# Substitutions in a nanobody modeled against an SCP domain-containing protein

Target, an SCP domain-containing protein from Pentapetalae: MVWDANVAAYAQNYANERRGDCNLVHSSGGPYGENLAKGSGDFTGTAAVNSWVGEKASYDHNSNTCAQGAVCGHYTQVVWRNSVKLGCARVQCTNNGWWFVICSYSPRGNYVGQSPY

Starting nanobody: QVQLQESGGGVVGPGGSLRLACAFSGRTFSDYDMAWFRQTPGEERDFVAAIAGYDGIRSYGDFVEGRFTITRDNAKNTVNLQMNFLKPEDTADYYCAAVEPGTNFYNYFYWGQGTQVTVSS

Structure prediction before any mutation:
Amino acid sequence: MVWDANVAAYAQNYANERRGDCNLVHSSGGPYGENLAKGSGDFTGTAAVNSWVGEKASYDHNSNTCAQGAVCGHYTQVVWRNSVKLGCARVQCTNNGWWFVICSYSPRGNYVGQSPY
Amino acid sequence: QVQLQESGGGVVGPGGSLRLACAFSGRTFSDYDMAWFRQTPGEERDFVAAIAGYDGIRSYGDFVEGRFTITRDNAKNTVNLQMNFLKPEDTADYYCAAVEPGTNFYNYFYWGQGTQVTVSS
Repeated sequence: MVWDANVAAYAQNYANERRGDCNLVHSSGGPYGENLAKGSGDFTGTAAVNSWVGEKASYDHNSNTCAQGAVCGHYTQVVWRNSVKLGCARVQCTNNGWWFVICSYSPRGNYVGQSPY
Repeated sequence: QVQLQESGGGVVGPGGSLRLACAFSGRTFSDYDMAWFRQTPGEERDFVAAIAGYDGIRSYGDFVEGRFTITRDNAKNTVNLQMNFLKPEDTADYYCAAVEPGTNFYNYFYWGQGTQVTVSS
């Protein structure tokens, strides 16, 4: 997976839209897969990625299922075989001082009924 | 708030056909991936078919074996499941589901109330 300036520009523009409320609301109408995170204090891009990848512990590849009550969709997008372009942004929110992190993926992953690998 | 309403279920003989429909309202339909699942009593829901909102890419469960076709009509806010060559094993409640793209797994589906399909032998 390689960094792409157009995908990164999309992520940056959307992060800027969210600065006012810091809500974890996905962008609409776009062609990309999307992972969001937010956190207080020194919430880094690495912390966001670690949180997303940590969902692997709840994911069973053989059945392509997620443990009941858990979330796996951030992990499955991170490892999605056909997603080859990446772009991310990190902004500090004006309403509460938290950090909002978005990564966008092209082509998108997480099609219902498909496995990430 | 997303609302889903299934229709088109009923009773057919083996080898017959049914066409299920799901009406979507409350949000922008084209943003949502749509899917059909089915469930028999005491079992978990089985994946039947899905169609993505943005690019229309379709997926099917292995048991479908080319017999079902999922389509969507963004002008009418509907998704349909054409079911051909029905077998007694296809007897189940069929549920329409909607998913925001990106991060959702089964835990974040909006679900309809279901429509019963019975294939009598």

The site consisted mainly of target loops around H26–P31, N64–C72 and R108–Q114, with a helix bearing G73, H74 and T76. Initially, the binder's CDR2 and framework F47 lay against target Y111–Q114, its D33 formed a salt bridge with target R108, and its F105 rested on target Y59, N64–C66 and T76. Numbering is sequential along each chain and follows no antibody scheme.

All structures and outcomes here were computed, and none was measured.

## 1. D33E + Y54F + F105M

The prediction for D33E + Y54F + F105M was a much worse binder than the starting design. No reliable pose emerged. The substitutions lengthened the acid paired with target R108, removed a hydroxyl beside target G29–P31, and replaced the ring against target T76 with a flexible chain. Their effects could not be separated.

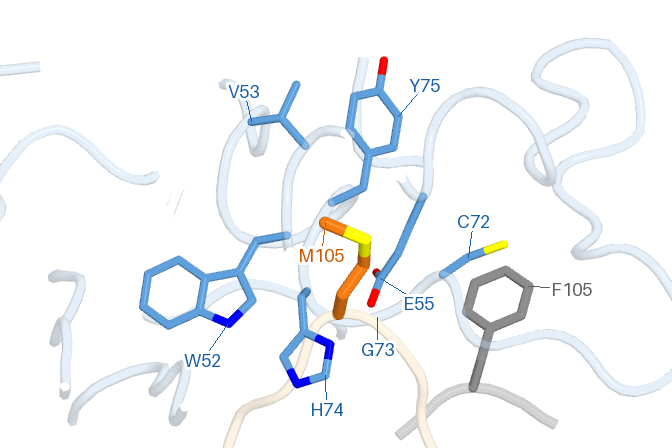
F105M laid onto the earlier pose near target C72–Y75, with the old side chain gray, the new one orange and target residues blue. Here and below, any dashes link polar atoms that lie close in one sampled model; the text counts only contacts that most of the models share.

## 2. D33M + A52W + Y54S

When D33M + A52W + Y54S was modeled, the complex was strongly destabilized and had no dependable pose. Methionine could not form the salt bridge to target R108, tryptophan may have crowded target Y111, and serine offered little surface to target G29–P31.

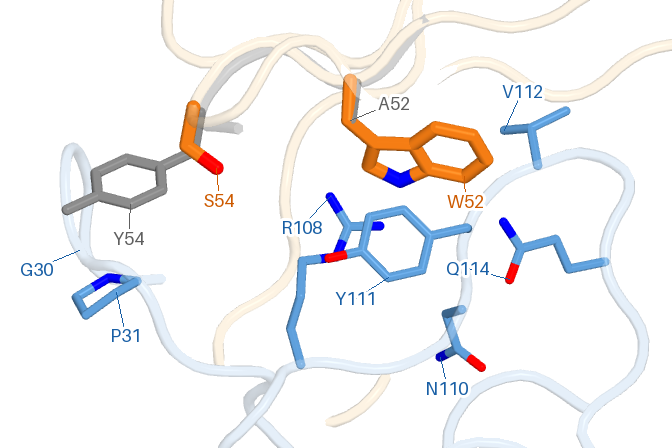
A52W and Y54S laid onto the earlier pose near target G30, P31 and Y111.

## 3. P101I + T103Y + N107I

With P101I + T103Y + N107I, the binder was predicted to grip far more loosely than the running best. These CDR3 positions had only grazed the target. Neither isoleucine found a lasting contact, and Y103 merely brushed target H26. The pose shifted, and binder F105 lost target Y59, T65 and C66, suggesting an indirect effect on the loop.

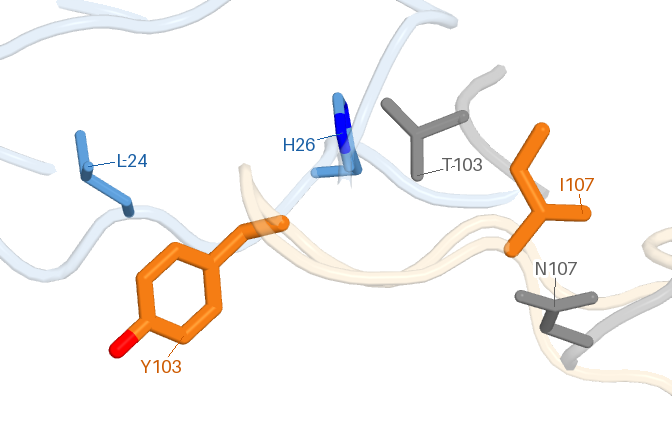
T103Y and N107I with target L24 and H26, the old binder laid onto the new pose.

## 4. S59T + E100R + G102Q

By the model's reckoning, S59T + E100R + G102Q bound more strongly and became the running best. In CDR2, T59 kept the hydrogen bond to target Q114 and, with its extra methyl, added packing on target G113 and Q114. R100 bonded to the backbone of target S27, where glutamate had made no stable contact, and Q102 settled against target H26. Binder D31 also gained a hydrogen bond to target S28, while P101 engaged target R108 and N110. Any of the substitutions could have contributed.

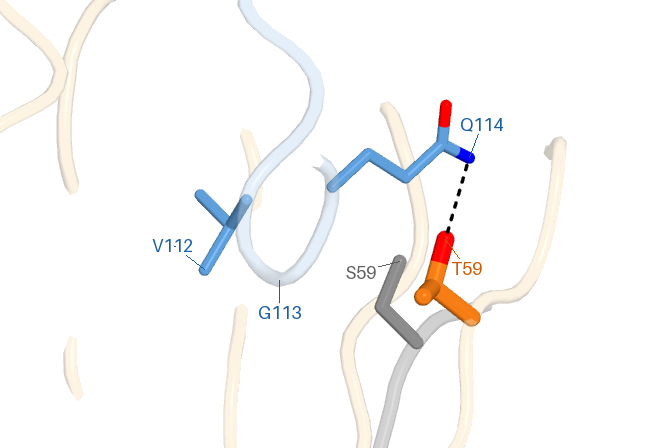
S59T with target V112, G113 and Q114.

## 5. D33E + F105G + N107F

D33E + F105G + N107F was predicted to be a much worse binder, with no trustworthy pose. Glycine removed the ring that had covered target Y59, T65, C66, C72 and T76, and F107 added bulk near target C66–G69. The longer E33 may also have fitted target R108 poorly despite keeping its charge.

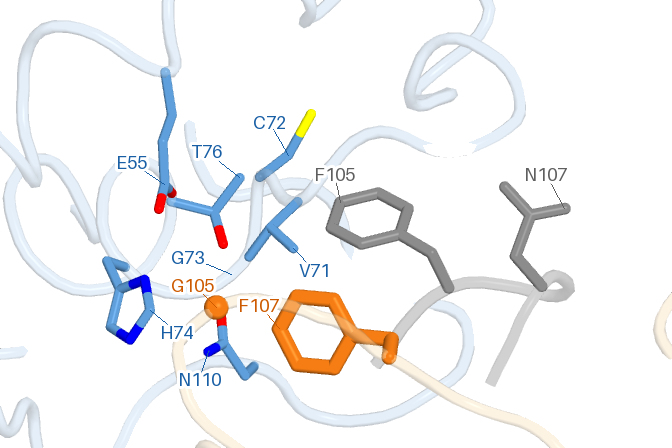
F105G and N107F laid onto the earlier pose near target V71–H74 and T76.

## 6. I57W + N104T + N107H

Modeling I57W + N104T + N107H destabilized the complex. W57 lay against target Y111 as isoleucine had, and H107 gained a hydrogen bond to the backbone of target A70. T104 still touched target N110, but lost asparagine's packing on target V112 and its bonds to the target N110 and Y111 backbone, a possible cost.

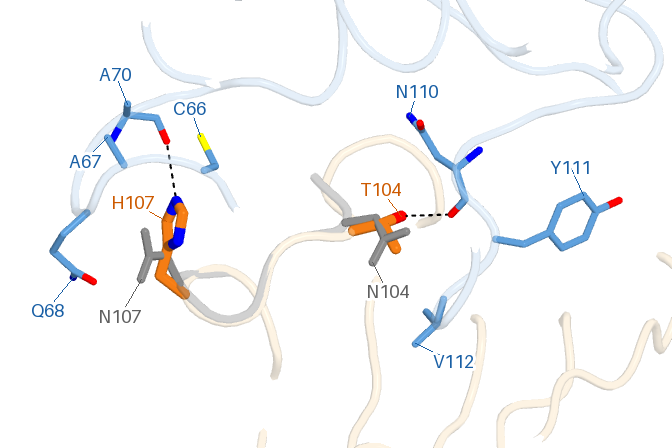
N104T and N107H with target A70 and N110–V112.

## 7. A52V + Y54F + F105L

Once A52V + Y54F + F105L was made, the predicted grip was far looser. V52 stayed against target Y111, and F54 kept target G30 and P31 but lost G29. L105 only skimmed target V71, suggesting that leucine could not stand in for the broad aromatic ring. Binder D31 also lost its hold on target S28 and G29.

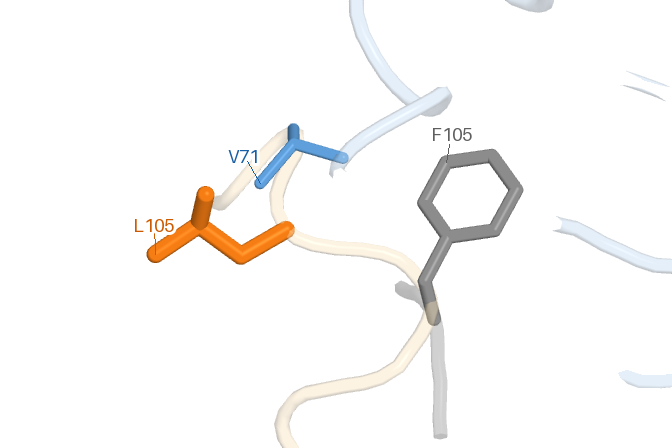
F105L with target V71, the old binder laid onto the new pose.

## 8. A50G + D55N + I57V

The model rated A50G + D55N + I57V a much weaker binder than the running best. Without its methyl, G50 left target V112. N55 kept the hydrogen bond to target Y111 but no longer packed against it, whereas V57 still did. Binder P101 and N104 lost hydrogen bonds to target N110, so trimming CDR2 may have loosened CDR3 too.

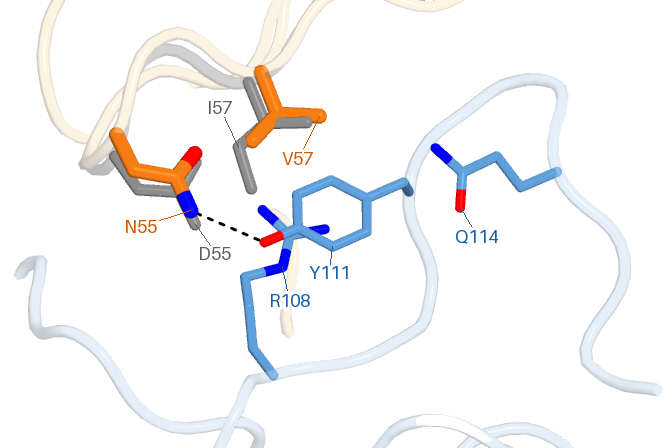
D55N and I57V with target R108, Y111 and Q114.

## 9. Q102G + F105D + Y108N

Q102G + F105D + Y108N was probably a worse binder, according to the model. G102 traded packing on target H26 for a backbone hydrogen bond. D105 gave up phenylalanine's contacts and only grazed target G73, while N108 lost tyrosine's hold on target A70. Both changes swapped rings for short polar groups that presumably covered less surface. Binder D31 also released target S28 and G29.

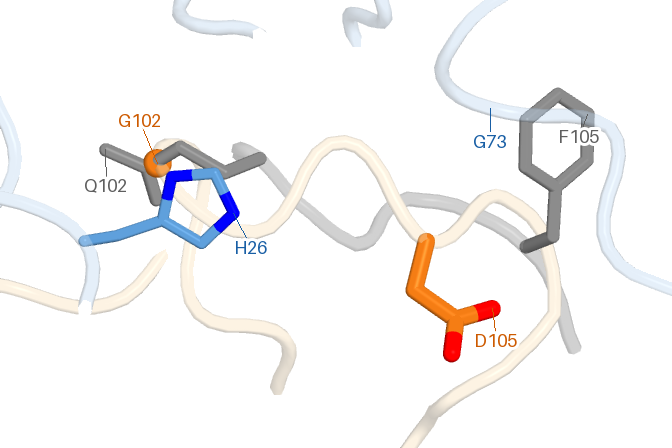
F105D and Q102G with target H26 and G73, the old binder laid onto the new pose.

## 10. P101A + N104S + Y106R

When P101A + N104S + Y106R was modeled, the complex was stabilized, and this design became the running best. A101 made a backbone hydrogen bond to target R108 in place of proline's contacts with target R108 and N110. S104 kept only the packing on target N110, so asparagine's hydrogen bonds were dispensable here. Neither residue at 106 made lasting contact. Binder R100 gained a bond to the target H26 backbone, and Q102 reached target E34 and N110, suggesting that CDR3 had seated better overall.

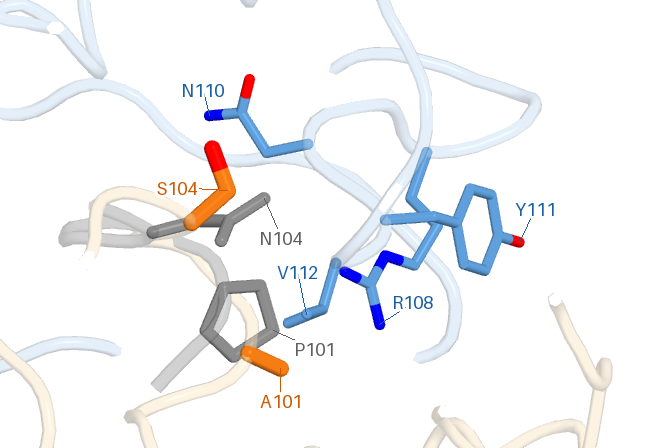
N104S and P101A with target R108 and N110–V112.

## 11. R100E + A101P + Q102G

With R100E + A101P + Q102G, the binder was expected to grip more loosely than the running best. All three positions had reverted to their starting residues. Glutamate, which cannot donate hydrogen bonds to backbone carbonyls as arginine can, lost target H26 and S27. P101 and G102 only brushed target H26, giving up contacts with target R108, E34 and N110.

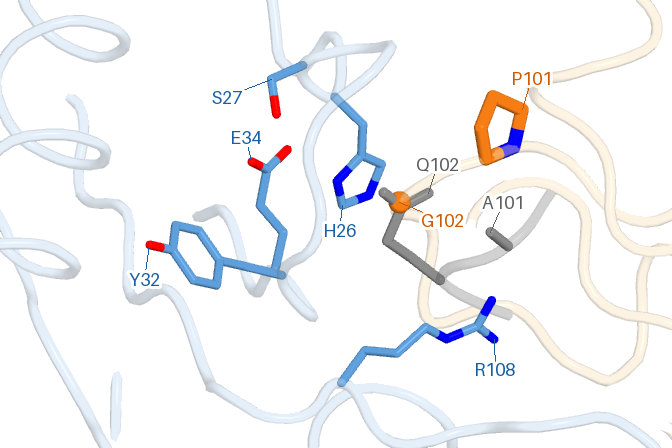
Q102G and A101P with target H26, E34 and R108.

## 12. D31N + A50F + N107S

By the model's reckoning, D31N + A50F + N107S bound far more weakly, and no credible pose was found. Binder D31 had hydrogen-bonded to target S28 and G29, and N107 to the backbone of target A70. Both replacements were modest, so crowding by F50 at target V112 was a plausible but unproven cause.

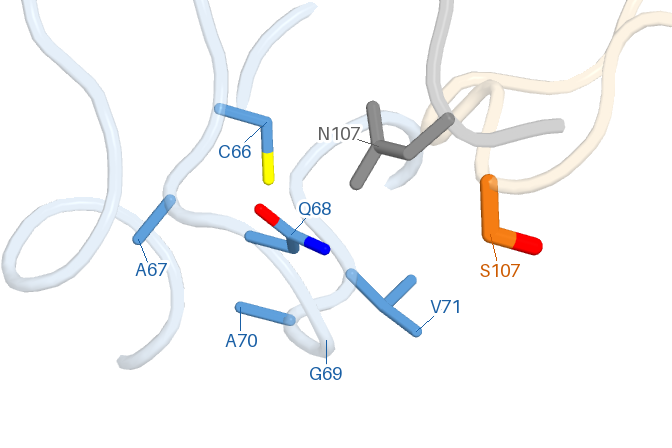
N107S laid onto the earlier pose near target C66–V71.

## 13. I57W + R100F + Y108K

The prediction for I57W + R100F + Y108K was a worse binder. W57 again stayed on target Y111. F100 rested against target H26 but could not reproduce arginine's bonds to the target backbone, and the charged K108 left hydrophobic target V71. Binder S104 and F105 also lost packing.

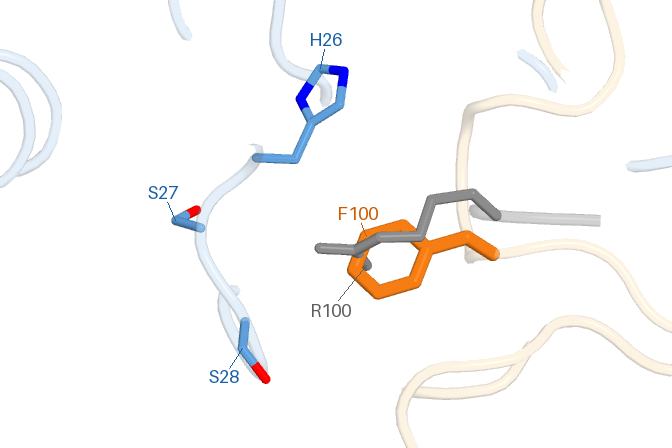
R100F with target H26, S27 and S28.

## 14. Y54T + I57P + Y108Q

Modeling Y54T + I57P + Y108Q destabilized the complex. T54 no longer reached target G29–P31, and Q108 scarcely met target V71. P57 remained on target Y111, but binder D55 lost its contacts there, perhaps because proline altered the CDR2 backbone.

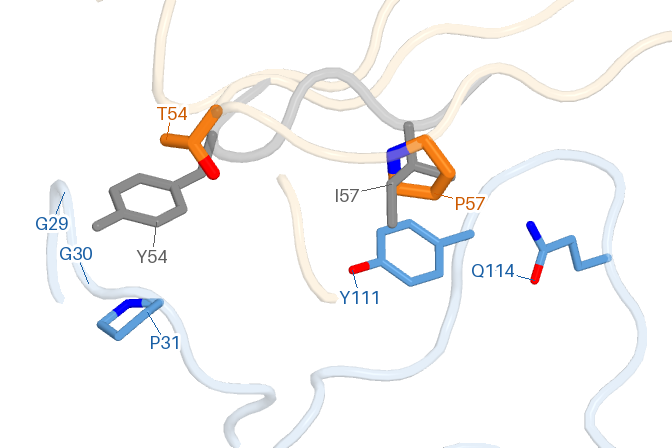
I57P and Y54T with target G29–P31 and Y111.

## 15. D31L + Q102L

Once D31L + Q102L was made, the predicted grip tightened, and this design became the running best. In CDR1, L31 kept the packing on target S28 but lost aspartate's hydrogen bonds. L102 left target E34 and N110, packed against target R108 and bonded through its backbone to target H26. The pose shifted: binder Y54 bonded to the target S27 backbone, and S104 moved from target N110 to a backbone pairing with G73. The benefit may have come from this rearrangement, and neither leucine was tested alone.

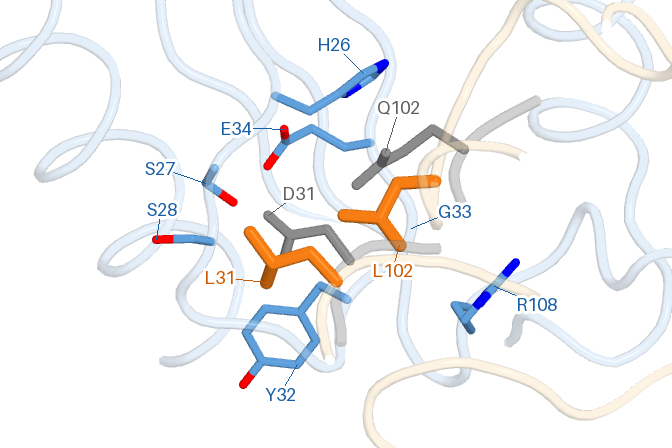
Q102L and D31L with target H26, S28 and R108.

## 16. A52R + T103S + R106T

The model rated A52R + T103S + R106T a much weaker binder, with no reliable pose. In the running best, R106 had come to lie against target G73, T76 and N110 and to bond to the backbone of target Y111 and Q114, a span that threonine was probably too short to cover. R52 may have crowded target Y111, whereas T103 had been only marginally involved.

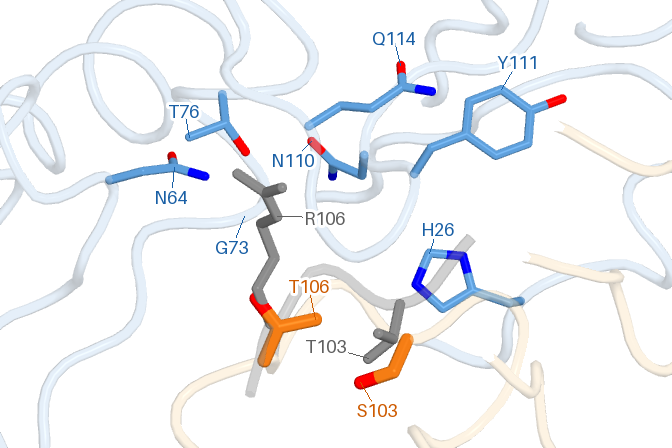
R106T and T103S laid onto the earlier pose near target G73, T76, N110, Y111 and Q114.

## 17. L31D + L102G + F109Y

L31D + L102G + F109Y was predicted to be a much worse binder. D31 recovered its hydrogen bonds to target S28 and G29, and Y109 lay on target V112 as phenylalanine had. G102, lacking a side chain, only grazed target R108 and its neighbors. The pose shifted, breaking the bonds from binder Y54 to target S27 and from S104 to target G73, which suggested that one or both leucines had supported them.

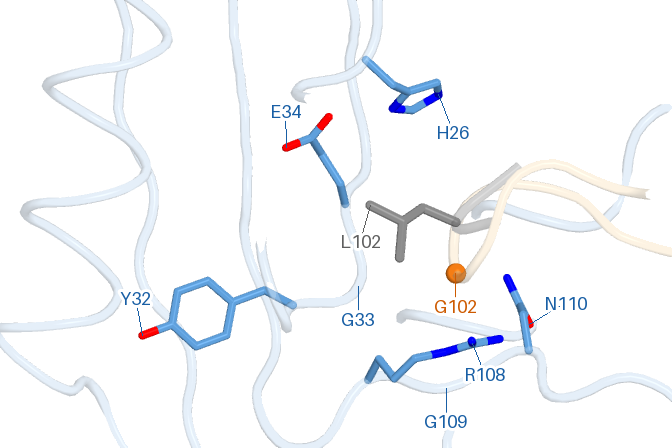
L102G with target H26, E34 and R108–N110.

## What the predictions favored

Design 15 was the best overall, with a confidently modeled interface and much stronger predicted binding than the start. It carried D31L + S59T + E100R + P101A + G102L + N104S + Y106R.

Final nanobody: QVQLQESGGGVVGPGGSLRLACAFSGRTFSLYDMAWFRQTPGEERDFVAAIAGYDGIRTYGDFVEGRFTITRDNAKNTVNLQMNFLKPEDTADYYCAAVRALTSFRNYFYWGQGTQVTVSS

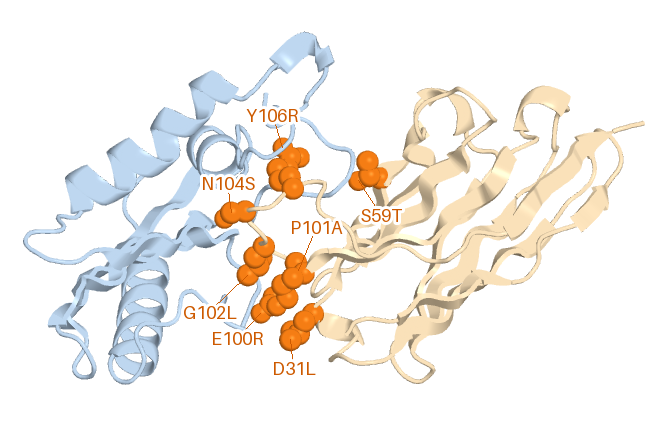
The final complex, with the target pale blue, the binder pale orange and side chains that differ from the start as orange spheres.

Because substitutions were always combined, the preferences at single positions remain inferences. Along target Y111–Q114, the predictions favored alanines at binder 50 and 52, hydrophobic packing from F47, I57 and F109, and hydrogen bonds from D55 and T59. At target R108, they favored the short acid D33 and packing from L102.

Exposed target backbone suited hydrogen-bond donors: binder R100 at target H26 and S27, R106 at target Y111 and Q114, Y54 at target S27, and Y108 at target G69 and A70. Binder L31 lay against target S28, the small S104 fitted against target G73 and H74, and the aromatic F105 ended on target V71.

The predictions disfavored designs that enlarged 50 or 52, replaced D33, R100 or R106, returned 102 to glycine, or removed the rings at 54, 105 or 108.